A phenylalanine on a strand of the target, a bacterial lipoate--protein ligase, lay at the heart of the site, where all three CDR loops of the starting nanobody met it. All structures and binding outcomes described here came from computation, and none was measured.

Target sequence: MHGEYKVPGGKLVVVDLDVQNGKLANVRLSGDFFLEPPDALDLINQALEGLPADADEARLARAVQDGLPAEAELFGFTPQAVAVTIRRALA

Starting nanobody: DVQLVESGGGLVQPGGSLRLSCAASGRTFSISAMGWFRQAPGKEREFIGAISLRSGRTYYALSEKGRFTISRDNSKNTLYLQMNSLRPEDTAVYYCAAAEPLSGFSPDADYWGQGTLVTVSS

The two are predicted to dock like this:
């Protein structure tokens, strides 16, 4: 499953994922955004793994935020933008 | 609370240069990124570039590569935007913005200045 969201005034967010037993699986976030540290991308993917496929945007955005290191810096996107992208992939 | 004040806007001929400044004051220890957006009339606010206040690394929109440079004065919490080879399509209100960690540096950034107008025309 594939979703894309161009953040207005920001960057492109892309997600590829599967749904297994009603849950998100094999989540792979990409795009032309920037983040520090670079390995925080893996932490976002891990935070989304196993979440219910029917989770709303607020729950998805919270999971992304909670999975990131407290000092992570996101440029061109937000935890909410990731949530929008996931909902688009699942639509 | 963080306050951002832009300055340095004005009228410039095509091919000219301008240097914009953004002074940050207040609880500046709470922000981790600063940067610039612009908005032309009737268009969306557009990302120009940003700097991590922690790492000092700069990030630019691909369309502005090579003409615009972001820098800062560490001791004064002042951000600069050097704009060279200006074109009429660079005419816009230029905004300074700042973000706390985890908020994301985007059009939803935590703090905004009131903007400074740059007009590029012959």
């Amino acid at each position: 499953m594939h979703g894309e969201y161009k953040v207005p005034g920001g960057k492109l967010v892309v997600v590829d994922l599967d749904v297994q037993n009603g849950k998100l699986a094999n989540v792979r976030l990409s795009g032309d955004f920037f983040l520090e540290p670079p390995d925080a991308l893996d932490l976002i993917n891990q935070a989304l793994e196993g979440l219910p496929a029917d989770a709303d945007e607020a729950r998805l955005a919270r999971a992304v935020q909670d999975g990131l290191p407290a000092e992570a810096e996101l440029f061109g996107f937000t935890p909410q933008a990731v949530a929008v992208t996931i909902r688009r992939a699942l639509a | 609370d963080v306050q951002l004040v832009e300055s340095g806007g004005g009228l410039v001929q095509p091919g000219g240069s301008l240097r914009l400044s953004c002074a940050a004051s207040g609880r500046t220890f709470s922000i981790s990124a600063m940067g610039w957006f612009r908005q032309a009339p009737g268009k969306e606010r557009e990302f120009i570039g940003a700097i991590s206040l922690r790492s000092g690394r700069t990030y630019y929109a691909l369309s502005e590569k090579g003409r615009f440079t972001i820098s800062r004065d560490n001791s004064k919490n002042t951000l600069y935007l050097q704009m060279n080879s200006l074109r009429p399509e660079d005419t816009a209100v230029y905004y300074c913005a700042a973000a706390e960690p985890l908020s994301g540096f985007s059009p939803d950034a935590d703090y905004w200045g009131q903007g400074t107008l740059v007009t590029v025309s012959s």

Residues are numbered sequentially along each chain, not by an antibody scheme. The target's central Phe75 was accompanied by the acidic Glu36 and Glu73 and by a loop carrying Pro8 and Gly9. Each trial mutated the baseline, meaning the best nanobody so far, and was compared with it.

The first trial combined Ser32→Arg in CDR1 with Arg54→Tyr in CDR2. Ser32 had rested against target Glu73, while Arg54 had lain along target Glu71 and hydrogen-bonded to its backbone. Predicted binding was weaker. The variant could not be placed reliably on the target, so no contacts were available to explain the result.

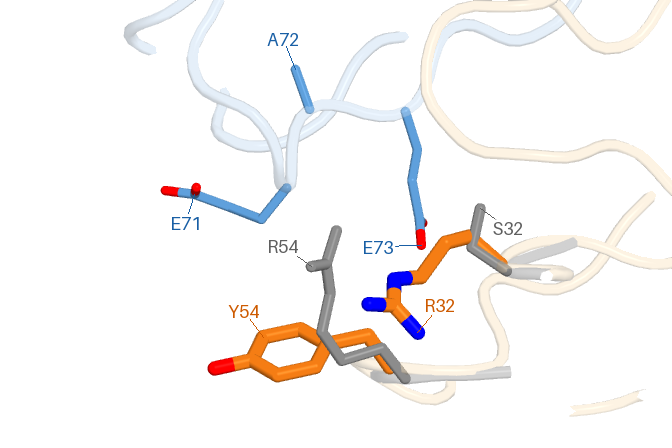
Ser32→Arg and Arg54→Tyr near target Glu71, Ala72 and Glu73, with old side chains in gray, new ones in orange and target residues in blue. Dashes in these pictures mark polar contacts in a single prediction; the text goes by what most predictions agree on, which may be fewer bonds.

Trial 2 made Ser52→Ile in CDR2, where the serine had hydrogen-bonded to target Glu73. The predicted effect was negative, and the binding geometry was uncertain. Isoleucine has no hydroxyl, and its branched, nonpolar bulk probably suited the neighboring carboxylate poorly.

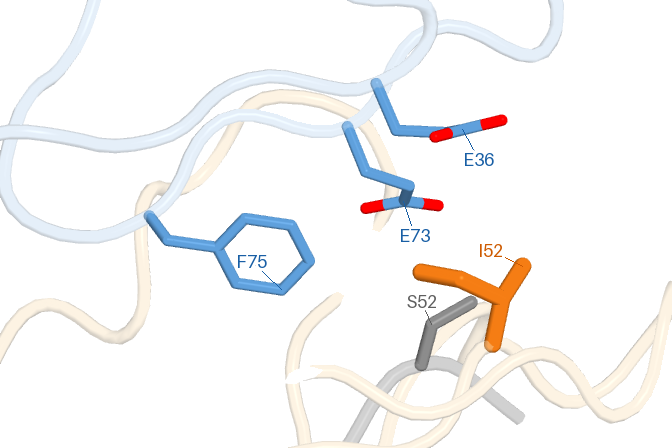
Ser52→Ile beside target Glu36, Glu73 and Phe75.

Trial 3 paired Pro101→Ser with Leu102→Tyr in CDR3. Pro101 had only grazed target residues 70 to 72, whereas Leu102 had nestled against target Leu68, Ala70 and Ala72, with a backbone hydrogen bond to the last. Predicted binding was much weaker, and no dependable arrangement emerged. Tyrosine may have been too large for the leucine's niche, or losing proline may have loosened the loop.

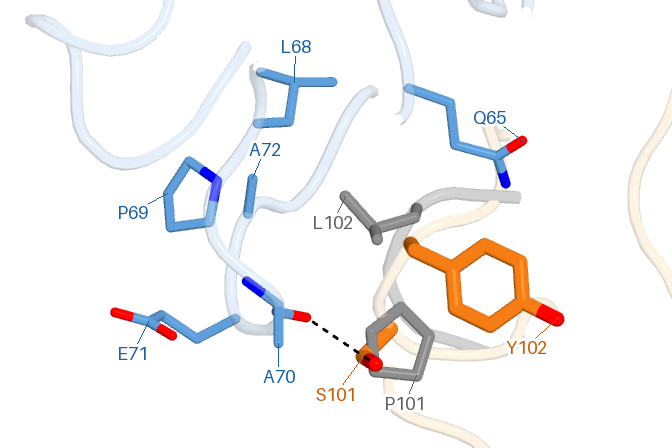
Pro101→Ser and Leu102→Tyr with target Gln65 and Leu68 through Ala72.

Trial 4 introduced Ala33→Ser in CDR1 and Ser106→Thr in CDR3. Ala33 had contacted target Phe75, and Ser106 had skimmed target Phe77 and Thr78. The modelled interface improved, and both mutations entered the baseline. Ser33 stayed against Phe75, while Thr106 settled on target Gly76 and Phe77. Binder Gly104 gained backbone hydrogen bonds to those same residues, although those from binder Phe47 to target Gly9 and binder Phe105 to target Leu74 disappeared. Threonine's extra methyl group may have seated the loop more closely, but neither mutation was tested alone.

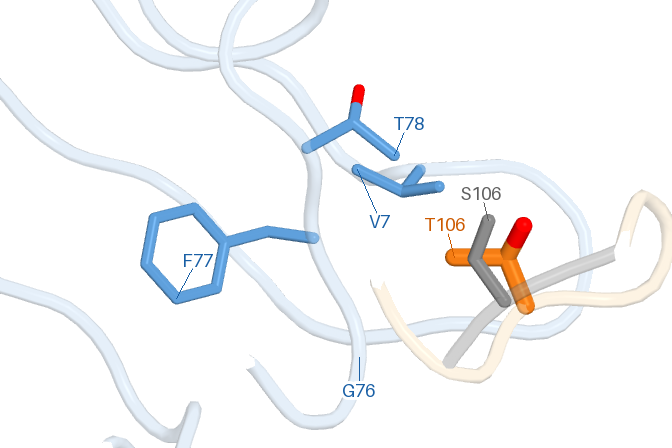
Ser106→Thr among target Val7, Gly76, Phe77 and Thr78.

In trial 5, Ser52→Asn and Ser55→Asn altered CDR2. Both serines had hydrogen-bonded to target Glu36 in the baseline, and Ser52 also to target Glu73. The predicted effect was strongly negative, with no trustworthy model of the complex. Together with the isoleucine result, this suggested that the acidic patch favored short hydroxyl side chains, and that polarity alone was insufficient.

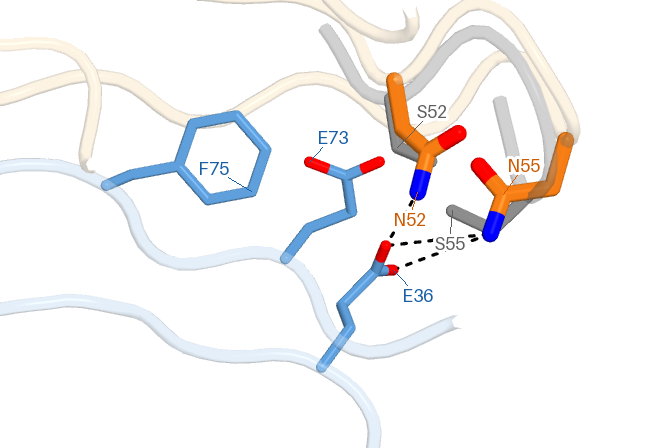
Ser52→Asn and Ser55→Asn near target Glu36, Glu73 and Phe75.

Trial 6 tested Pro107→Gly in CDR3, removing a ring that had leaned on target Pro8 and Gly9. The modelled interface deteriorated. Gly107 formed a backbone hydrogen bond with Gly9, and binder Arg57 gained a salt bridge to target Glu36. However, the ring's packing vanished, as did the bonds from binder Ser52 to Glu36 and binder Leu102 to target Ala72. A more flexible loop with less contact surface plausibly outweighed the gains.

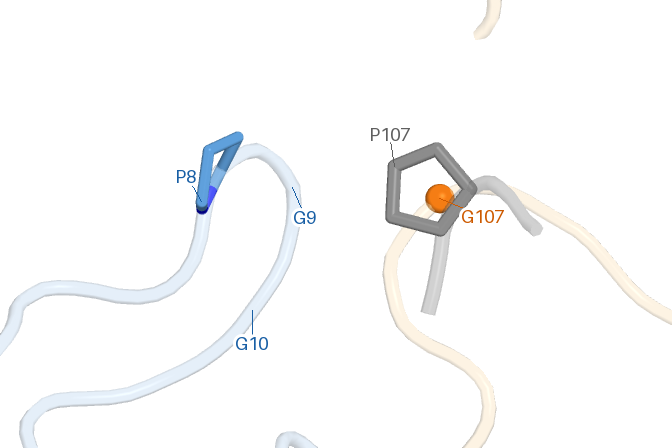
Pro107→Gly beside target Pro8, Gly9 and Gly10.

Trial 7 joined Tyr59→Ala in CDR2 to Gly104→Glu in CDR3. Tyr59 had covered target Phe34, Glu36 and Phe75 and hydrogen-bonded to Glu36; Gly104 had bonded to the backbone of target Gly76 and Phe77. Predicted binding weakened sharply, and the nanobody's placement was unresolved. Either stripping away the aromatic ring or forcing a charged side chain into a close backbone contact could have been responsible.

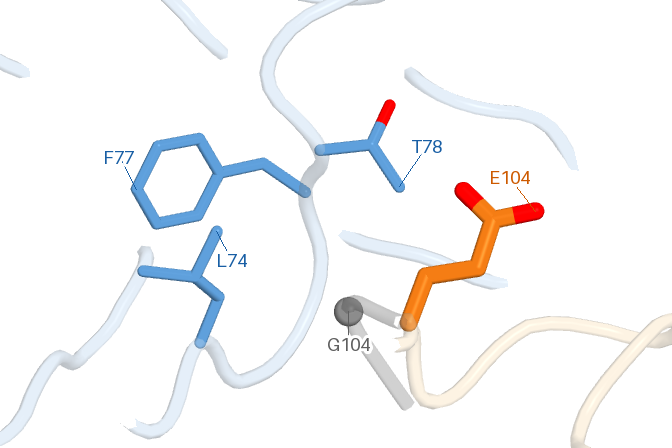
Gly104→Glu with target Leu74, Phe77 and Thr78.

Trial 8 applied Ser32→Pro and Ser33→Ala to CDR1 residues that had touched target Glu73 and Phe75, respectively. The predicted effect was negative. Both contacts persisted, and binder Phe47 regained its backbone bond to target Gly9, while binder Leu102 lost its own to target Ala72. These shifts offered no clear explanation.

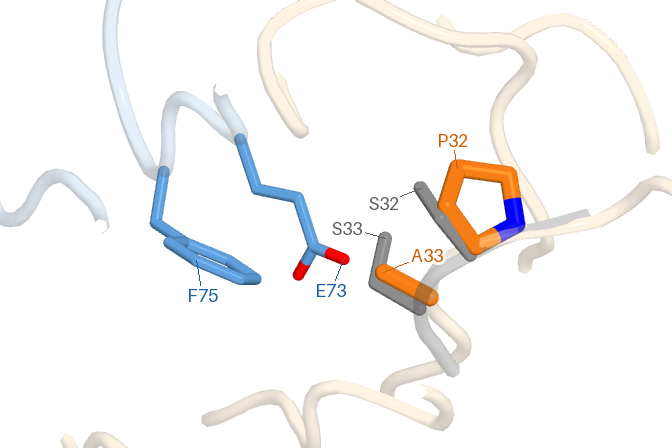
Ser32→Pro and Ser33→Ala next to target Glu73 and Phe75.

Trial 9 made Leu53→His in CDR2, where the leucine had scarcely reached target Glu73. Predicted binding was much stronger, and His53 was carried forward. It lay against Glu73 and hydrogen-bonded to it through its own backbone, and binder Ser33 now bonded to Glu73 too. In CDR3, Phe105 recovered its backbone bond to target Leu74, while Gly104 lost its backbone bonds. The gain belonged to this mutation alone, probably because a more polar neighbor let CDR1 and CDR2 close around the carboxylate.

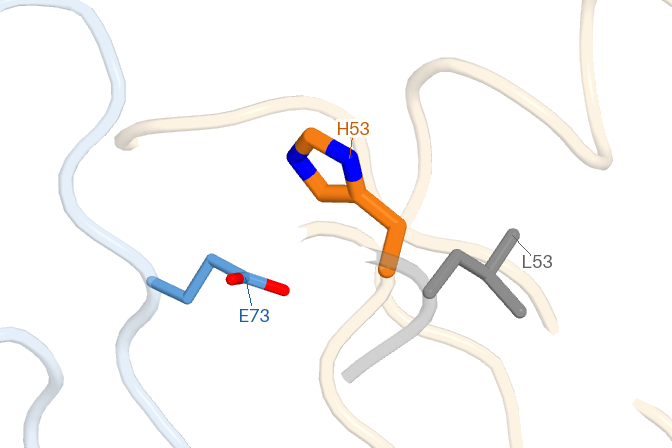
Leu53→His beside target Glu73.

Trial 10 combined Leu102→Gly and Gly104→Pro in CDR3. Leu102 had fitted against target Gln65, Leu68 and Ala70, while Gly104 had only brushed target Leu74, Phe77 and Thr78. The modelled interface deteriorated markedly. Pro104 met Leu74 and Thr78, but Gly102 retained little contact and lacked the backbone bond to target Ala72. Emptying the leucine's niche was a likely cost, though proline may also have strained the loop.

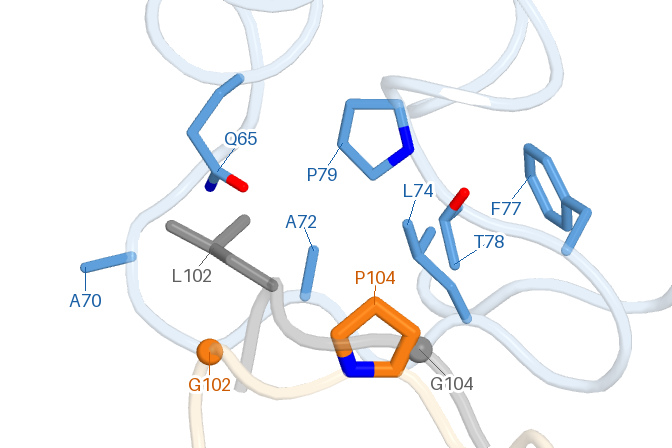
Leu102→Gly and Gly104→Pro with target Gln65, Ala70, Ala72, Leu74, Phe77 and Thr78.

In trial 11, Phe105→Tyr added a hydroxyl to a CDR3 residue that had pressed on target Phe75 and formed backbone hydrogen bonds with target Leu74 and Gly76. The predicted effect was large and negative. Tyr105 still touched Phe75, but those bonds were gone. The longer, more polar side chain apparently could not be accommodated without disturbing the backbone pairing.

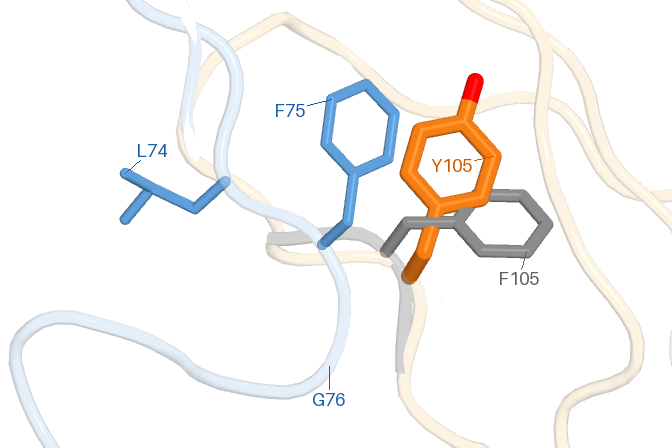
Phe105→Tyr against target Leu74, Phe75 and Gly76.

Trial 12 paired Phe105→Leu with Pro107→Asp. Phe105 had engaged target Leu74, Phe75 and Gly76, and Pro107 had rested on target Gly9. The modelled interface improved, and the pair joined the baseline. Leu105 preserved both the packing and the backbone bonds. Asp107 contacted target Pro8 and Gly9 and made a backbone bond with Pro8, while binder Thr106 reached target Val7. Unlike proline, aspartate has a backbone NH to donate, which may have mattered more than its charge, although the two mutations were not separated.

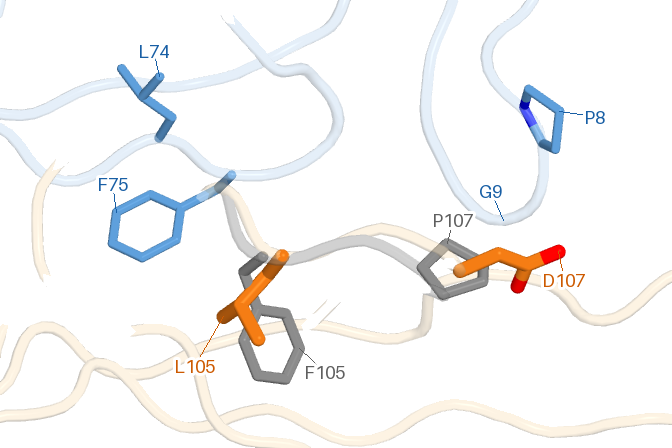
Phe105→Leu and Pro107→Asp with target Pro8, Gly9, Leu74 and Phe75.

Trial 13 introduced Ser33→Ala and Asp107→Pro. Ser33 had hydrogen-bonded to target Glu73, and Asp107 to the backbone of target Pro8. Predicted binding was far weaker. Both replacements still touched these partners, but neither formed the hydrogen bond, suggesting that packing alone was a poor substitute at one or both positions.

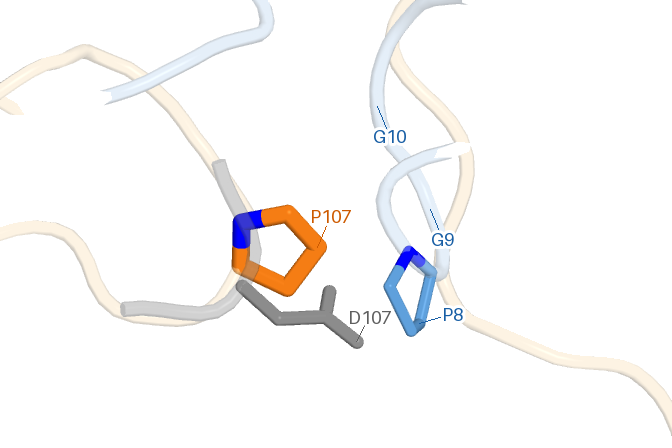
Asp107→Pro beside target Pro8, Gly9 and Gly10.

Trial 14 tested Ser33→Asn with Leu105→His. Both old residues had contacted target Phe75, with Ser33 also bonded to target Glu73 and Leu105 to target Leu74 and Gly76. The modelled interface deteriorated severely. Asn33 kept the serine's contacts, but His105 lost the backbone bonds, and binder His53 lost its bond to Glu73. As with tyrosine, a polar ring at position 105 seemed disruptive, though asparagine may also have crowded Glu73.

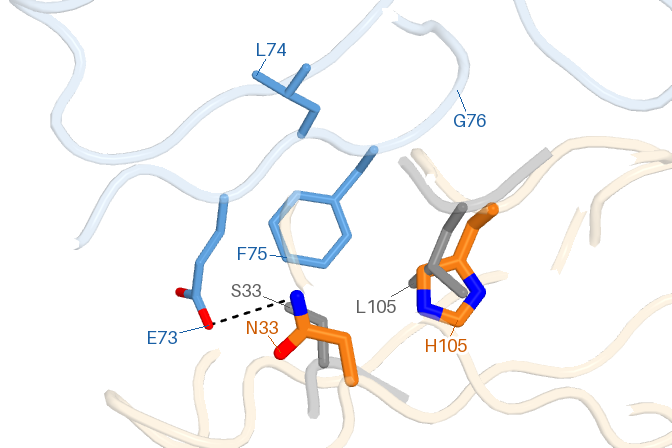
Ser33→Asn and Leu105→His along target Glu73 through Gly76.

Trial 15 made Tyr59→Trp and Gly104→Ala. Tyr59 had spanned target Phe34, Glu36 and Phe75, while Gly104 had made only glancing contact. The predicted effect was strongly negative. Trp59 covered the same residues, and Ala104 met target Leu74 and Thr78, but neither Trp59 nor binder Ser52 hydrogen-bonded to Glu36. Binder Asp107 also traded its bond to target Pro8 for one to Gly9. Disrupted bonding around Glu36 was a plausible cause, as was the loss of glycine.

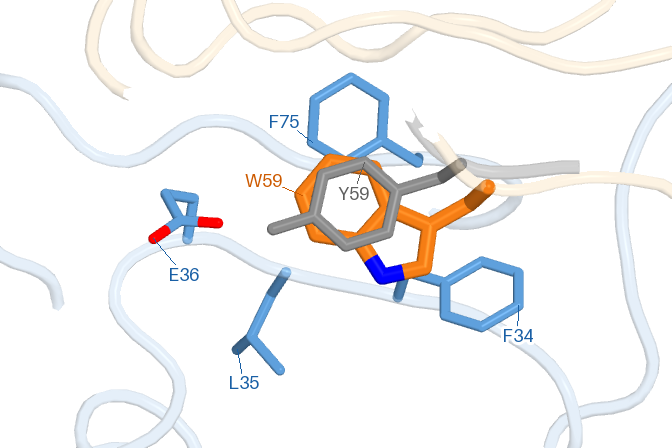
Tyr59→Trp near target Phe34, Leu35, Glu36 and Phe75.

Trial 16 combined Tyr59→Asn, at the same Glu36 patch, with Leu102→His, where leucine had lain against target Gln65, Leu68 and Ala70. Predicted binding was weaker. His102 kept those contacts and added a hydrogen bond to the backbone of target Pro69. Asn59 touched target Phe34 and Phe75 but no longer Glu36, to which binder Ser52 also lost its bond. The losses at Glu36 probably outweighed any benefit from histidine.

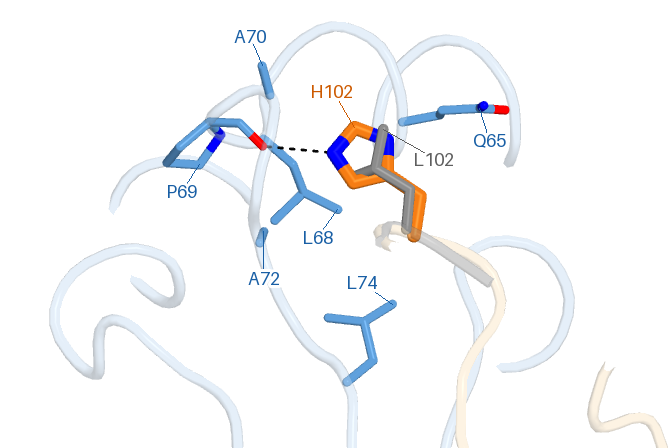
Leu102→His among target Gln65, Leu68, Pro69, Ala70, Ala72 and Leu74.

The best design overall was the trial 12 variant, carrying Ala33→Ser, Leu53→His, Phe105→Leu, Ser106→Thr and Pro107→Asp. Its predicted binding was much stronger than that of the start, and its interface was modelled with confidence.

Final nanobody: DVQLVESGGGLVQPGGSLRLSCAASGRTFSISSMGWFRQAPGKEREFIGAISHRSGRTYYALSEKGRFTISRDNSKNTLYLQMNSLRPEDTAVYYCAAAEPLSGLTDDADYWGQGTLVTVSS

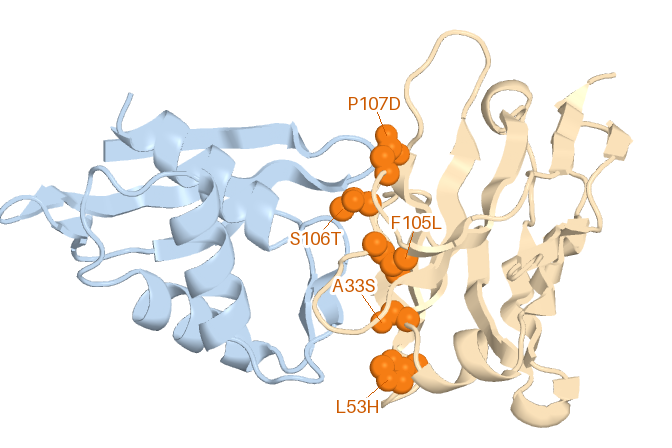
The final complex, with the target in pale blue, the nanobody in pale orange and side chains that differ from the start as orange spheres.

Overall, the predictions favored a binder that surrounded target Phe75, here with Ser33, Phe47, Ala50, Tyr59 and Leu105, while hydrogen-bonding to the nearby glutamates. Target Glu36 and Glu73 were best served by small hydroxyl side chains at binder positions 33, 52 and 55, by a tyrosine at 59 offering both ring and hydroxyl, and by histidine at 53, the clearest individual gain. In CDR3, the preferred pattern was leucine at 102 against target Leu68, a nonpolar residue at 105 compatible with backbone pairing to target Leu74 and Gly76, and threonine at 106 and aspartate at 107 along target Val7 to Gly9.

The predictions disfavored isoleucine at binder position 52, tyrosine at 105 and glycine at 107, each tested alone. On the less direct evidence of paired mutations, they also argued against replacing the binder's Ser33, Tyr59 or Gly104, enlarging its CDR2 serines, or placing glycine or tyrosine at 102.